The target is a bacteriophage protein: MITQTQVDEMKRRLKIFHTFEDDHIKSLVEQSYEDIKYRCQDFVVGANVRGTELVYERTRYAYNDALEYFYENFLPQITSFALENMKEVDYEERL

The starting nanobody, numbered sequentially along the chain, is: QVQLQESGGGLVQAGGSLRLSCAASGNLSSIPVMGWYRQAPGKEREFVAAILSDGSTIYADSVKGRFTISRDNAKNTVYLQMNSLKPEDTAVYYCASILDRYWGQGTQVTVSS

In silico complex, binder last:
Amino acid sequence: MITQTQVDEMKRRLKIFHTFEDDHIKSLVEQSYEDIKYRCQDFVVGANVRGTELVYERTRYAYNDALEYFYENFLPQITSFALENMKEVDYEERL
Amino acid sequence: QVQLQESGGGLVQAGGSLRLSCAASGNLSSIPVMGWYRQAPGKEREFVAAILSDGSTIYADSVKGRFTISRDNAKNTVYLQMNSLKPEDTAVYYCASILDRYWGQGTQVTVSS
């Protein structure tokens, strides 16, 4: 669950000082969390440092209309986090 | 929805070599991370090797220096070259699309002492 605390942190990183984009920023942070959760399994945003940084970085790229570059630039970090976190979760066969 | 099919497994003597292949039904170059997992009878599935789209590789400590992962995007195929095989390498080997969280049906590798 994404709270105003995460939205405020994201605004700080984007250097945004107003509130009229808060819903949009919250939506981007939520989309980023769901994507990282899907690829790497669930984690606690705000507590797990590596997962939380990936959520914020994905959000920054998405906010700046550069989302495709996030996956290019952060592929090693996403992969490393996924391999570490998915150790305890089974893959499902897909057809 | 890429499908993965492993091949190349079999019975081999300890110290021997095998080359596993993983054929993808779609465009392999669009899959950011491919890899191999293995599962021995009565044990949990474990990570073996991964190859990222930029060509970099990651290996489990138990296989470093003995196994090499590679890919041929023109053939839509990922390979696992296994050298200096040991009986403890005996397992079903699964090719996986790691960040899309799925794998194929597996291929049996049996290393006799």

Every structure and binding effect below is a computed prediction, and nothing has been measured.

The P32L/V33L/L52E variant is likely to bind the target more avidly than the starting nanobody. In CDR1, Pro32 touches only target Leu75, whereas Leu32 also reaches target Tyr71 and Glu72. Leu33 keeps valine's contact with target Thr79 but gives up Leu75. In CDR2, Glu52 loses leucine's contact with target Pro76, still lies against Leu75 and Thr79, and adds a hydrogen bond to Thr79. CDR3 gains too: Leu99 forms a backbone hydrogen bond to target Arg39, Asp100 forms a salt bridge with that arginine, and Arg101 meets target Tyr38. Wider hydrophobic coverage and the new polar bonds plausibly both help, though no single change can take the credit. This becomes the working design.

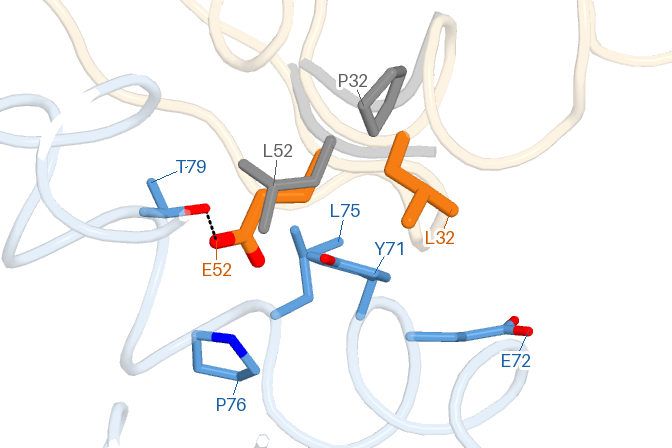
L52E and P32L beside target Tyr71, Glu72, Leu75, Pro76 and Thr79, with old side chains gray, new ones orange and target residues blue. Each close-up shows one of several predicted models, with close polar atoms joined by dashes; the text goes by what most predictions agree on, which may be fewer bonds.

Under L32N/E52L/I58L, predicted binding is severely impaired. The variant cannot be placed reliably on the target, so there are no new contacts to read. Asn32 puts a polar amide where leucine covers target Tyr71 and Leu75, Leu52 cannot make the side-chain hydrogen bond to target Thr79, and Leu58 alters the shape facing target Leu83. Any of these could contribute, and none is kept.

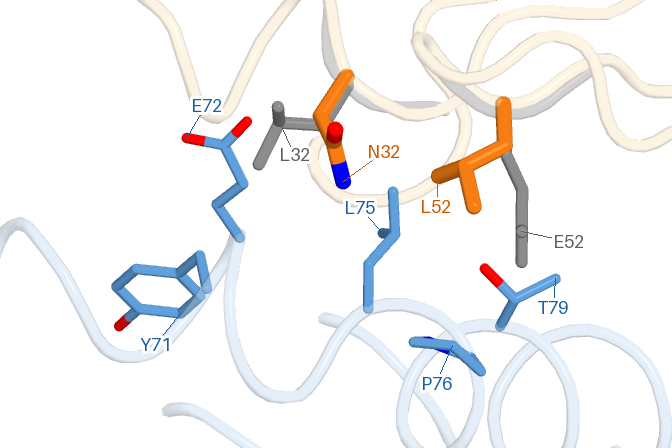
L32N and E52L laid onto the earlier pose, with target Tyr71, Glu72, Leu75, Pro76 and Thr79.

When D54N/S56T is modeled, the complex is stabilized. Neither CDR2 position makes a lasting contact with the target before or after, so the local contacts don't explain the gain. Elsewhere, binder Trp103 now rests against target Tyr91, which may reflect an indirect effect. Both changes join the working design.

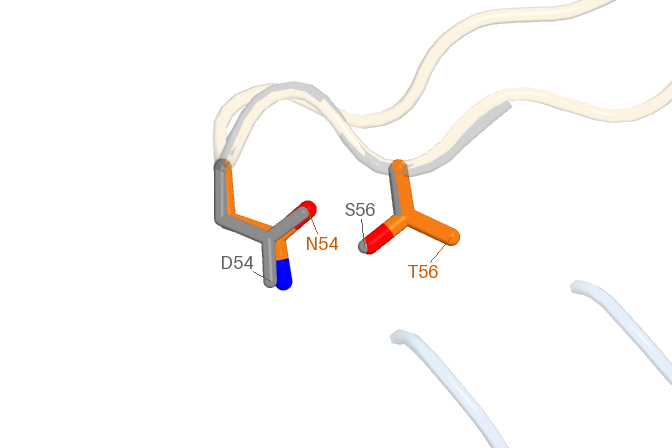
D54N and S56T, with the old binder laid onto the new pose and no target residue close enough to draw.

Relative to the working design, E52D is expected to make the nanobody a poorer binder. Glu52 touches target Leu75 and Thr79 and hydrogen-bonds to the threonine, while Asp52 retains only Leu75. The charge is the same but the side chain is one methylene shorter, which suggests that reach matters here and a negative charge alone is not enough. Glu52 stays.

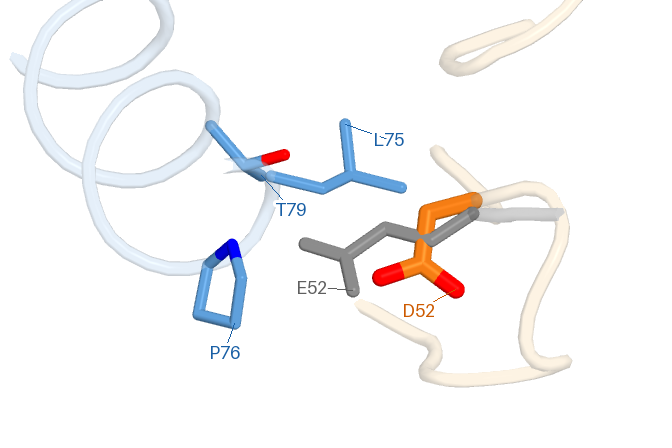
E52D beside target Leu75, Pro76 and Thr79.

The E52L/D100T variant is likely to bind far less avidly than the working design. No dependable bound arrangement emerges. Leucine removes the group that hydrogen-bonds to target Thr79, and threonine removes the charge that pairs with target Arg39. Asp100 also makes a backbone hydrogen bond to target Tyr38, which threonine could in principle keep. Losing polar anchors in two loops at once is a plausible cause, although their shares can't be separated. Both changes are dropped.

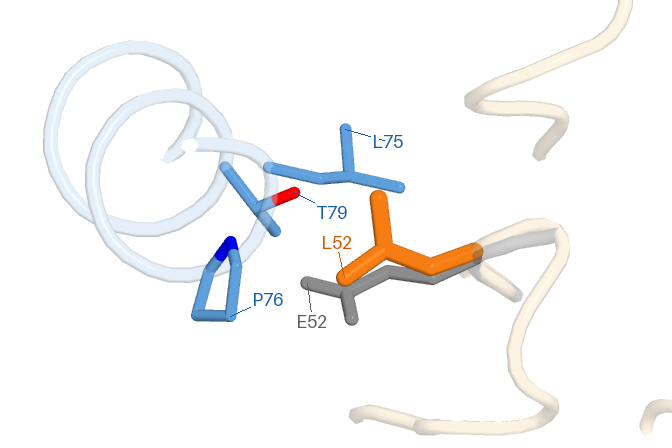
E52L laid onto the earlier pose, near target Leu75, Pro76 and Thr79.

With E52L/R101L, computed binding is greatly impaired, and the nanobody's position on the target becomes uncertain. Besides Glu52's bond to target Thr79, this puts a well-connected CDR3 residue at risk. In the working design, Arg101 lies against target Tyr38 and Tyr91, hydrogen-bonds to the backbone of target Asp90, and pairs backbone to backbone with target Glu92. The working design is unchanged.

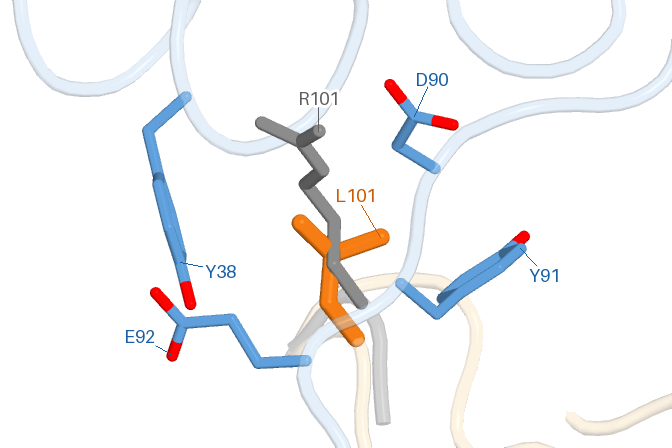
R101L from the E52L/R101L variant, laid onto the earlier pose with target Tyr38, Asp90, Tyr91 and Glu92.

Modeling R101L alone strongly destabilizes the complex. Again there is no trustworthy placement, so this change is damaging even with Glu52 intact. Leucine is hydrophobic enough to sit against a tyrosine, but it lacks arginine's length and hydrogen-bonding tip, and one or both probably matter. Arg101 is retained.

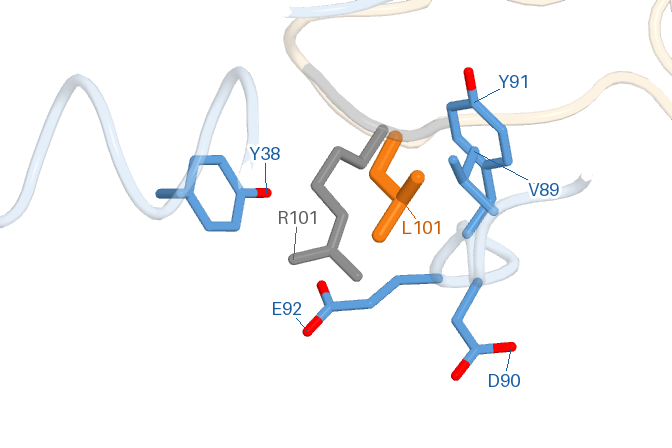
R101L laid onto the earlier pose, with target Tyr38, Val89, Asp90, Tyr91 and Glu92.

Compared with the working design, S29V makes the nanobody a better predicted binder. Ser29 in CDR1 only grazes target Arg39, whereas Val29 settles against target Tyr71. A small branched hydrocarbon suits an aromatic ring better than a hydroxyl does, which probably explains the benefit. The nanobody also shifts on the target, and binder Trp103 loses its contact with target Tyr91, so that contact appears dispensable. Val29 is carried forward.

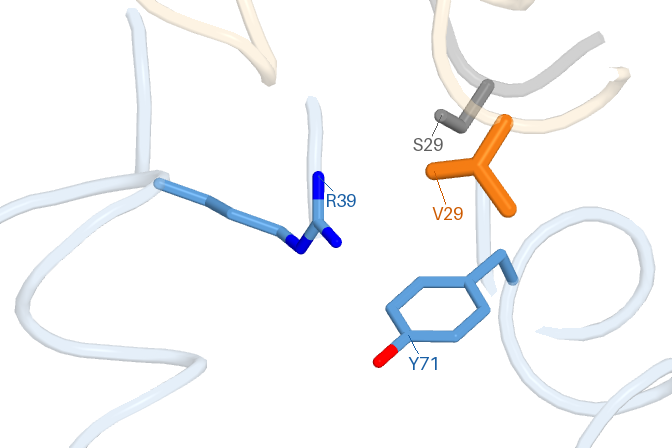
S29V with target Arg39 and Tyr71.

The L33R/S53V variant is expected to bind much less avidly than the working design, and it finds no well-defined position. Leu33 normally rests on target Thr79, while Ser53 only brushes target Glu72 and Leu75. A long, charged arginine may be hard to fit against this helix, or the branched valine may disturb CDR2. Neither change is tested alone, and neither is kept.

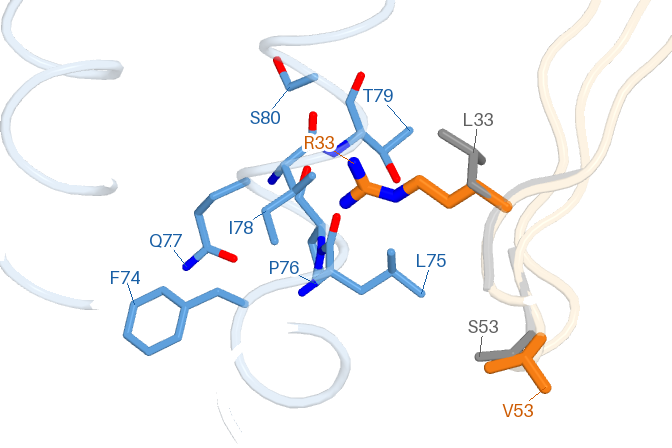
L33R and S53V laid onto the earlier pose, along target residues Phe74 to Ser80.

Predicted binding under L99W is badly impaired. Leu99 in CDR3 nestles against target Arg39 and Ile78 while its backbone hydrogen-bonds to Arg39. With tryptophan there, no convincing complex forms. The simplest inference is that the indole is too bulky for this spot, so Leu99 stays.

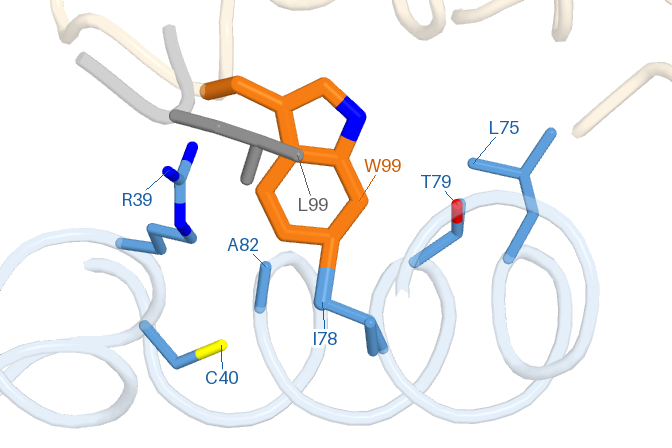
L99W among target Arg39, Cys40, Leu75, Ile78, Thr79 and Ala82.

When L99I is modeled, the complex is greatly destabilized. Ile99 still touches target Arg39 and Ile78, but the backbone hydrogen bond to Arg39 disappears and the nanobody shifts. Isoleucine matches leucine in size and differs by branching next to the backbone, which may keep the loop from lining up for that bond. Together with the tryptophan result, this suggests that shape matters here beyond simple hydrophobicity. The change is discarded.

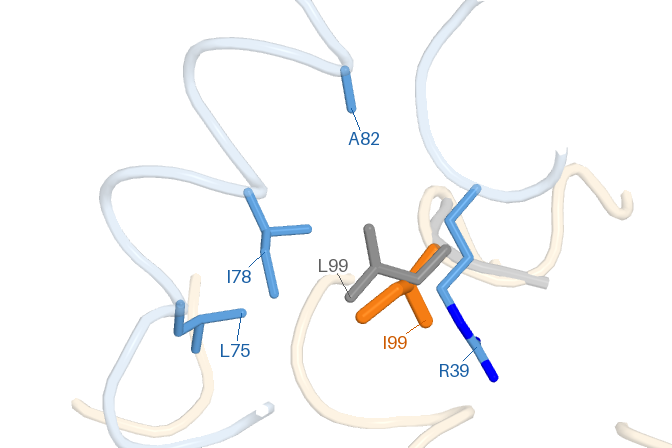
L99I with target Arg39, Leu75, Ile78 and Ala82.

Relative to the working design, L33S/R101Y gives a poorer predicted binder. Ser33 keeps the contact with target Thr79 and adds a hydrogen bond to it. Arg101, which in the current working design touches only target Tyr38, gives way to a tyrosine that meets target Gln41, Met86, Val89 and Arg94 instead. The nanobody moves, bringing its Leu32 against target Glu72 and its Trp103 against target Met86. In exchange, Glu52 loses its hydrogen bond to target Thr79, Leu99 its packing against target Arg39, and Asp100 its backbone bond to target Tyr38. The new contacts apparently don't make up for the displaced ones, and both changes are left behind.

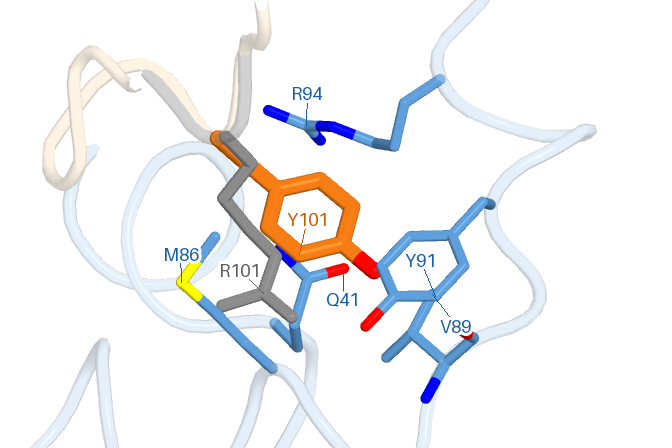
R101Y with the old binder laid onto the new pose, near target Gln41, Met86, Val89, Tyr91 and Arg94.

The E52F/D100T/R101K variant is likely to bind far less avidly than the working design. Its bound geometry is unresolved, so any explanation rests on the old contacts. Phenylalanine cannot replace glutamate's hydrogen bond to target Thr79, and threonine cannot form the salt bridge with target Arg39. Lysine preserves the positive charge near target Tyr38 but lacks arginine's flat guanidinium group. The loss can't be assigned to any one change, and none is adopted.

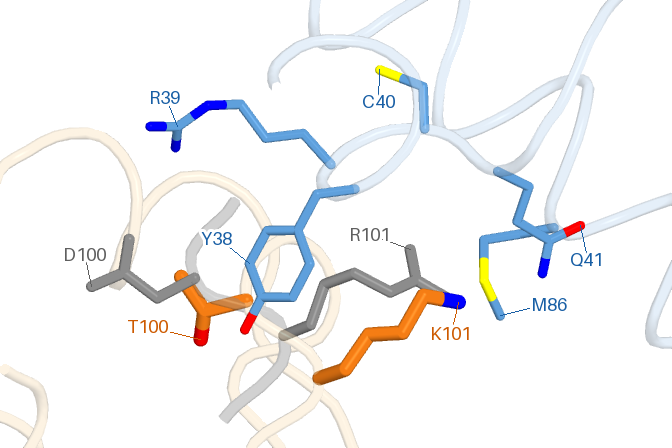
R101K and D100T with target Tyr38, Arg39, Cys40, Gln41 and Met86.

Under L99D/R101L, modeled binding is sharply impaired, with no credible placement on the target. Asp99 brings a charge to where leucine meets target Ile78, which is probably costly even with target Arg39 nearby. However, R101L is already damaging by itself in an earlier working design, so this result says little about the aspartate. The working design keeps Leu99 and Arg101.

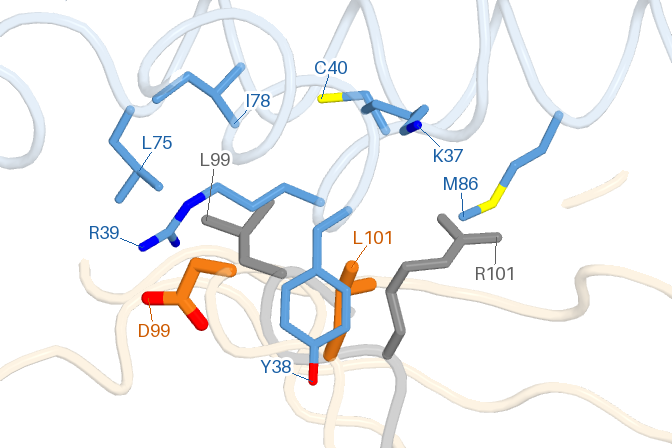
R101L and L99D with target Lys37, Tyr38, Arg39, Cys40, Leu75, Ile78 and Met86.

Modeling V29A/L32Y/R101E heavily destabilizes the complex and leaves its arrangement in doubt. Ala29 offers target Tyr71 less surface than valine, Tyr32 puts a larger ring where leucine fits against target Tyr71 and Leu75, and Glu101 reverses the charge beside target Tyr38. Each is a possible cause, and all are rejected.

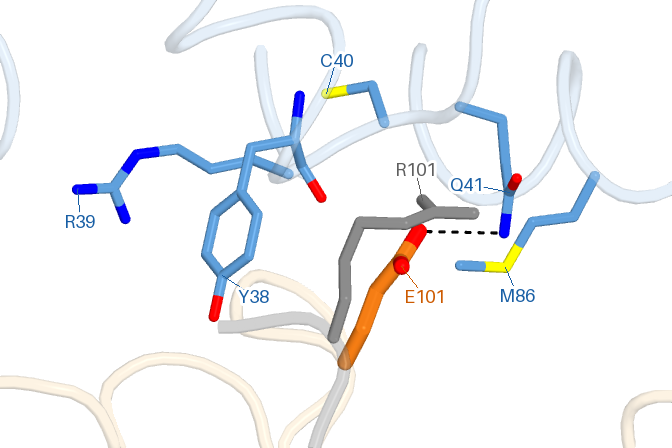
R101E with target Tyr38, Arg39, Cys40, Gln41 and Met86.

Against the working design, V29S/L32P/L33V is predicted to make a much poorer binder. These changes restore the starting CDR1, replacing the side chains that cover target Tyr71, Leu75 and Thr79, and no reliable complex results. Glu52, Asn54 and Thr56 are all still present, so the CDR2 changes seem to need the remodeled CDR1 alongside them. The reversion is not kept.

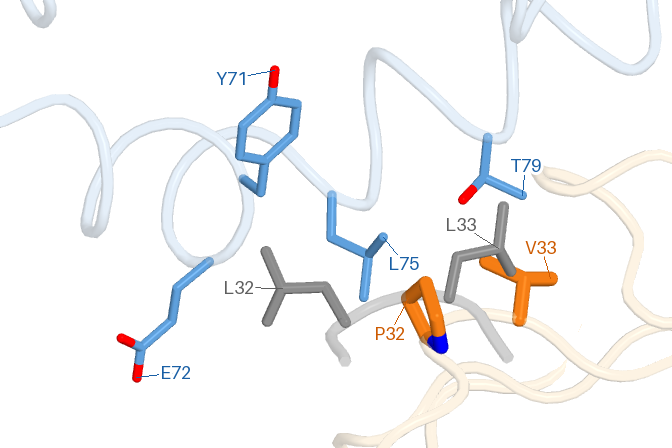
L32P and L33V with target Tyr71, Glu72, Leu75 and Thr79.

The best design overall is therefore the one carrying S29V/P32L/V33L/L52E/D54N/S56T. It is predicted to bind far better than the starting nanobody, and its interface is modeled with confidence.

Its sequence is: QVQLQESGGGLVQAGGSLRLSCAASGNLVSILLMGWYRQAPGKEREFVAAIESNGTTIYADSVKGRFTISRDNAKNTVYLQMNSLKPEDTAVYYCASILDRYWGQGTQVTVSS

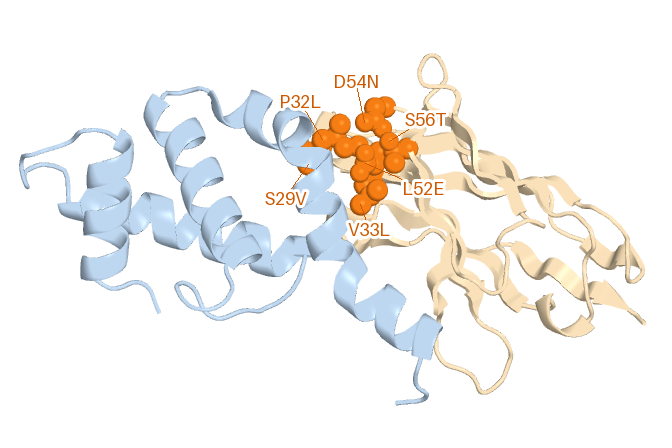
The whole final complex, with the target pale blue, the binder pale orange and the side chains that differ from the start as orange spheres.

For this target, the predictions favor aliphatic side chains laid along its helical face, with a few well-placed polar bonds. In CDR1, that means Val29 on target Tyr71, Leu32 across target Tyr71 and Leu75, and Leu33 on target Thr79. Binder position 52 does best with glutamate, which is long enough to hydrogen-bond to that threonine. Farther along, binder Phe47, Ile58 and Ile98 cover target Leu83, with Phe47 and Ile58 also reaching target Lys87, and binder Tyr37 meets target Met86, though none of these is varied alone. Binder Asn54 and Thr56 are favored as a pair despite making no steady contact.

In CDR3, the predictions favor leucine at 99 against target Arg39 and Ile78, aspartate at 100 to pair with target Arg39, and arginine at 101 beside target Tyr38. The clearest things to avoid are shortening Glu52, putting a bulky or beta-branched residue at 99, and replacing Arg101 with leucine. Combinations that remove Asp100's charge or give up the aliphatic residues of CDR1 also fare poorly, and new contacts are unlikely to pay off if they cost the hydrogen bonds to target Thr79 and Tyr38.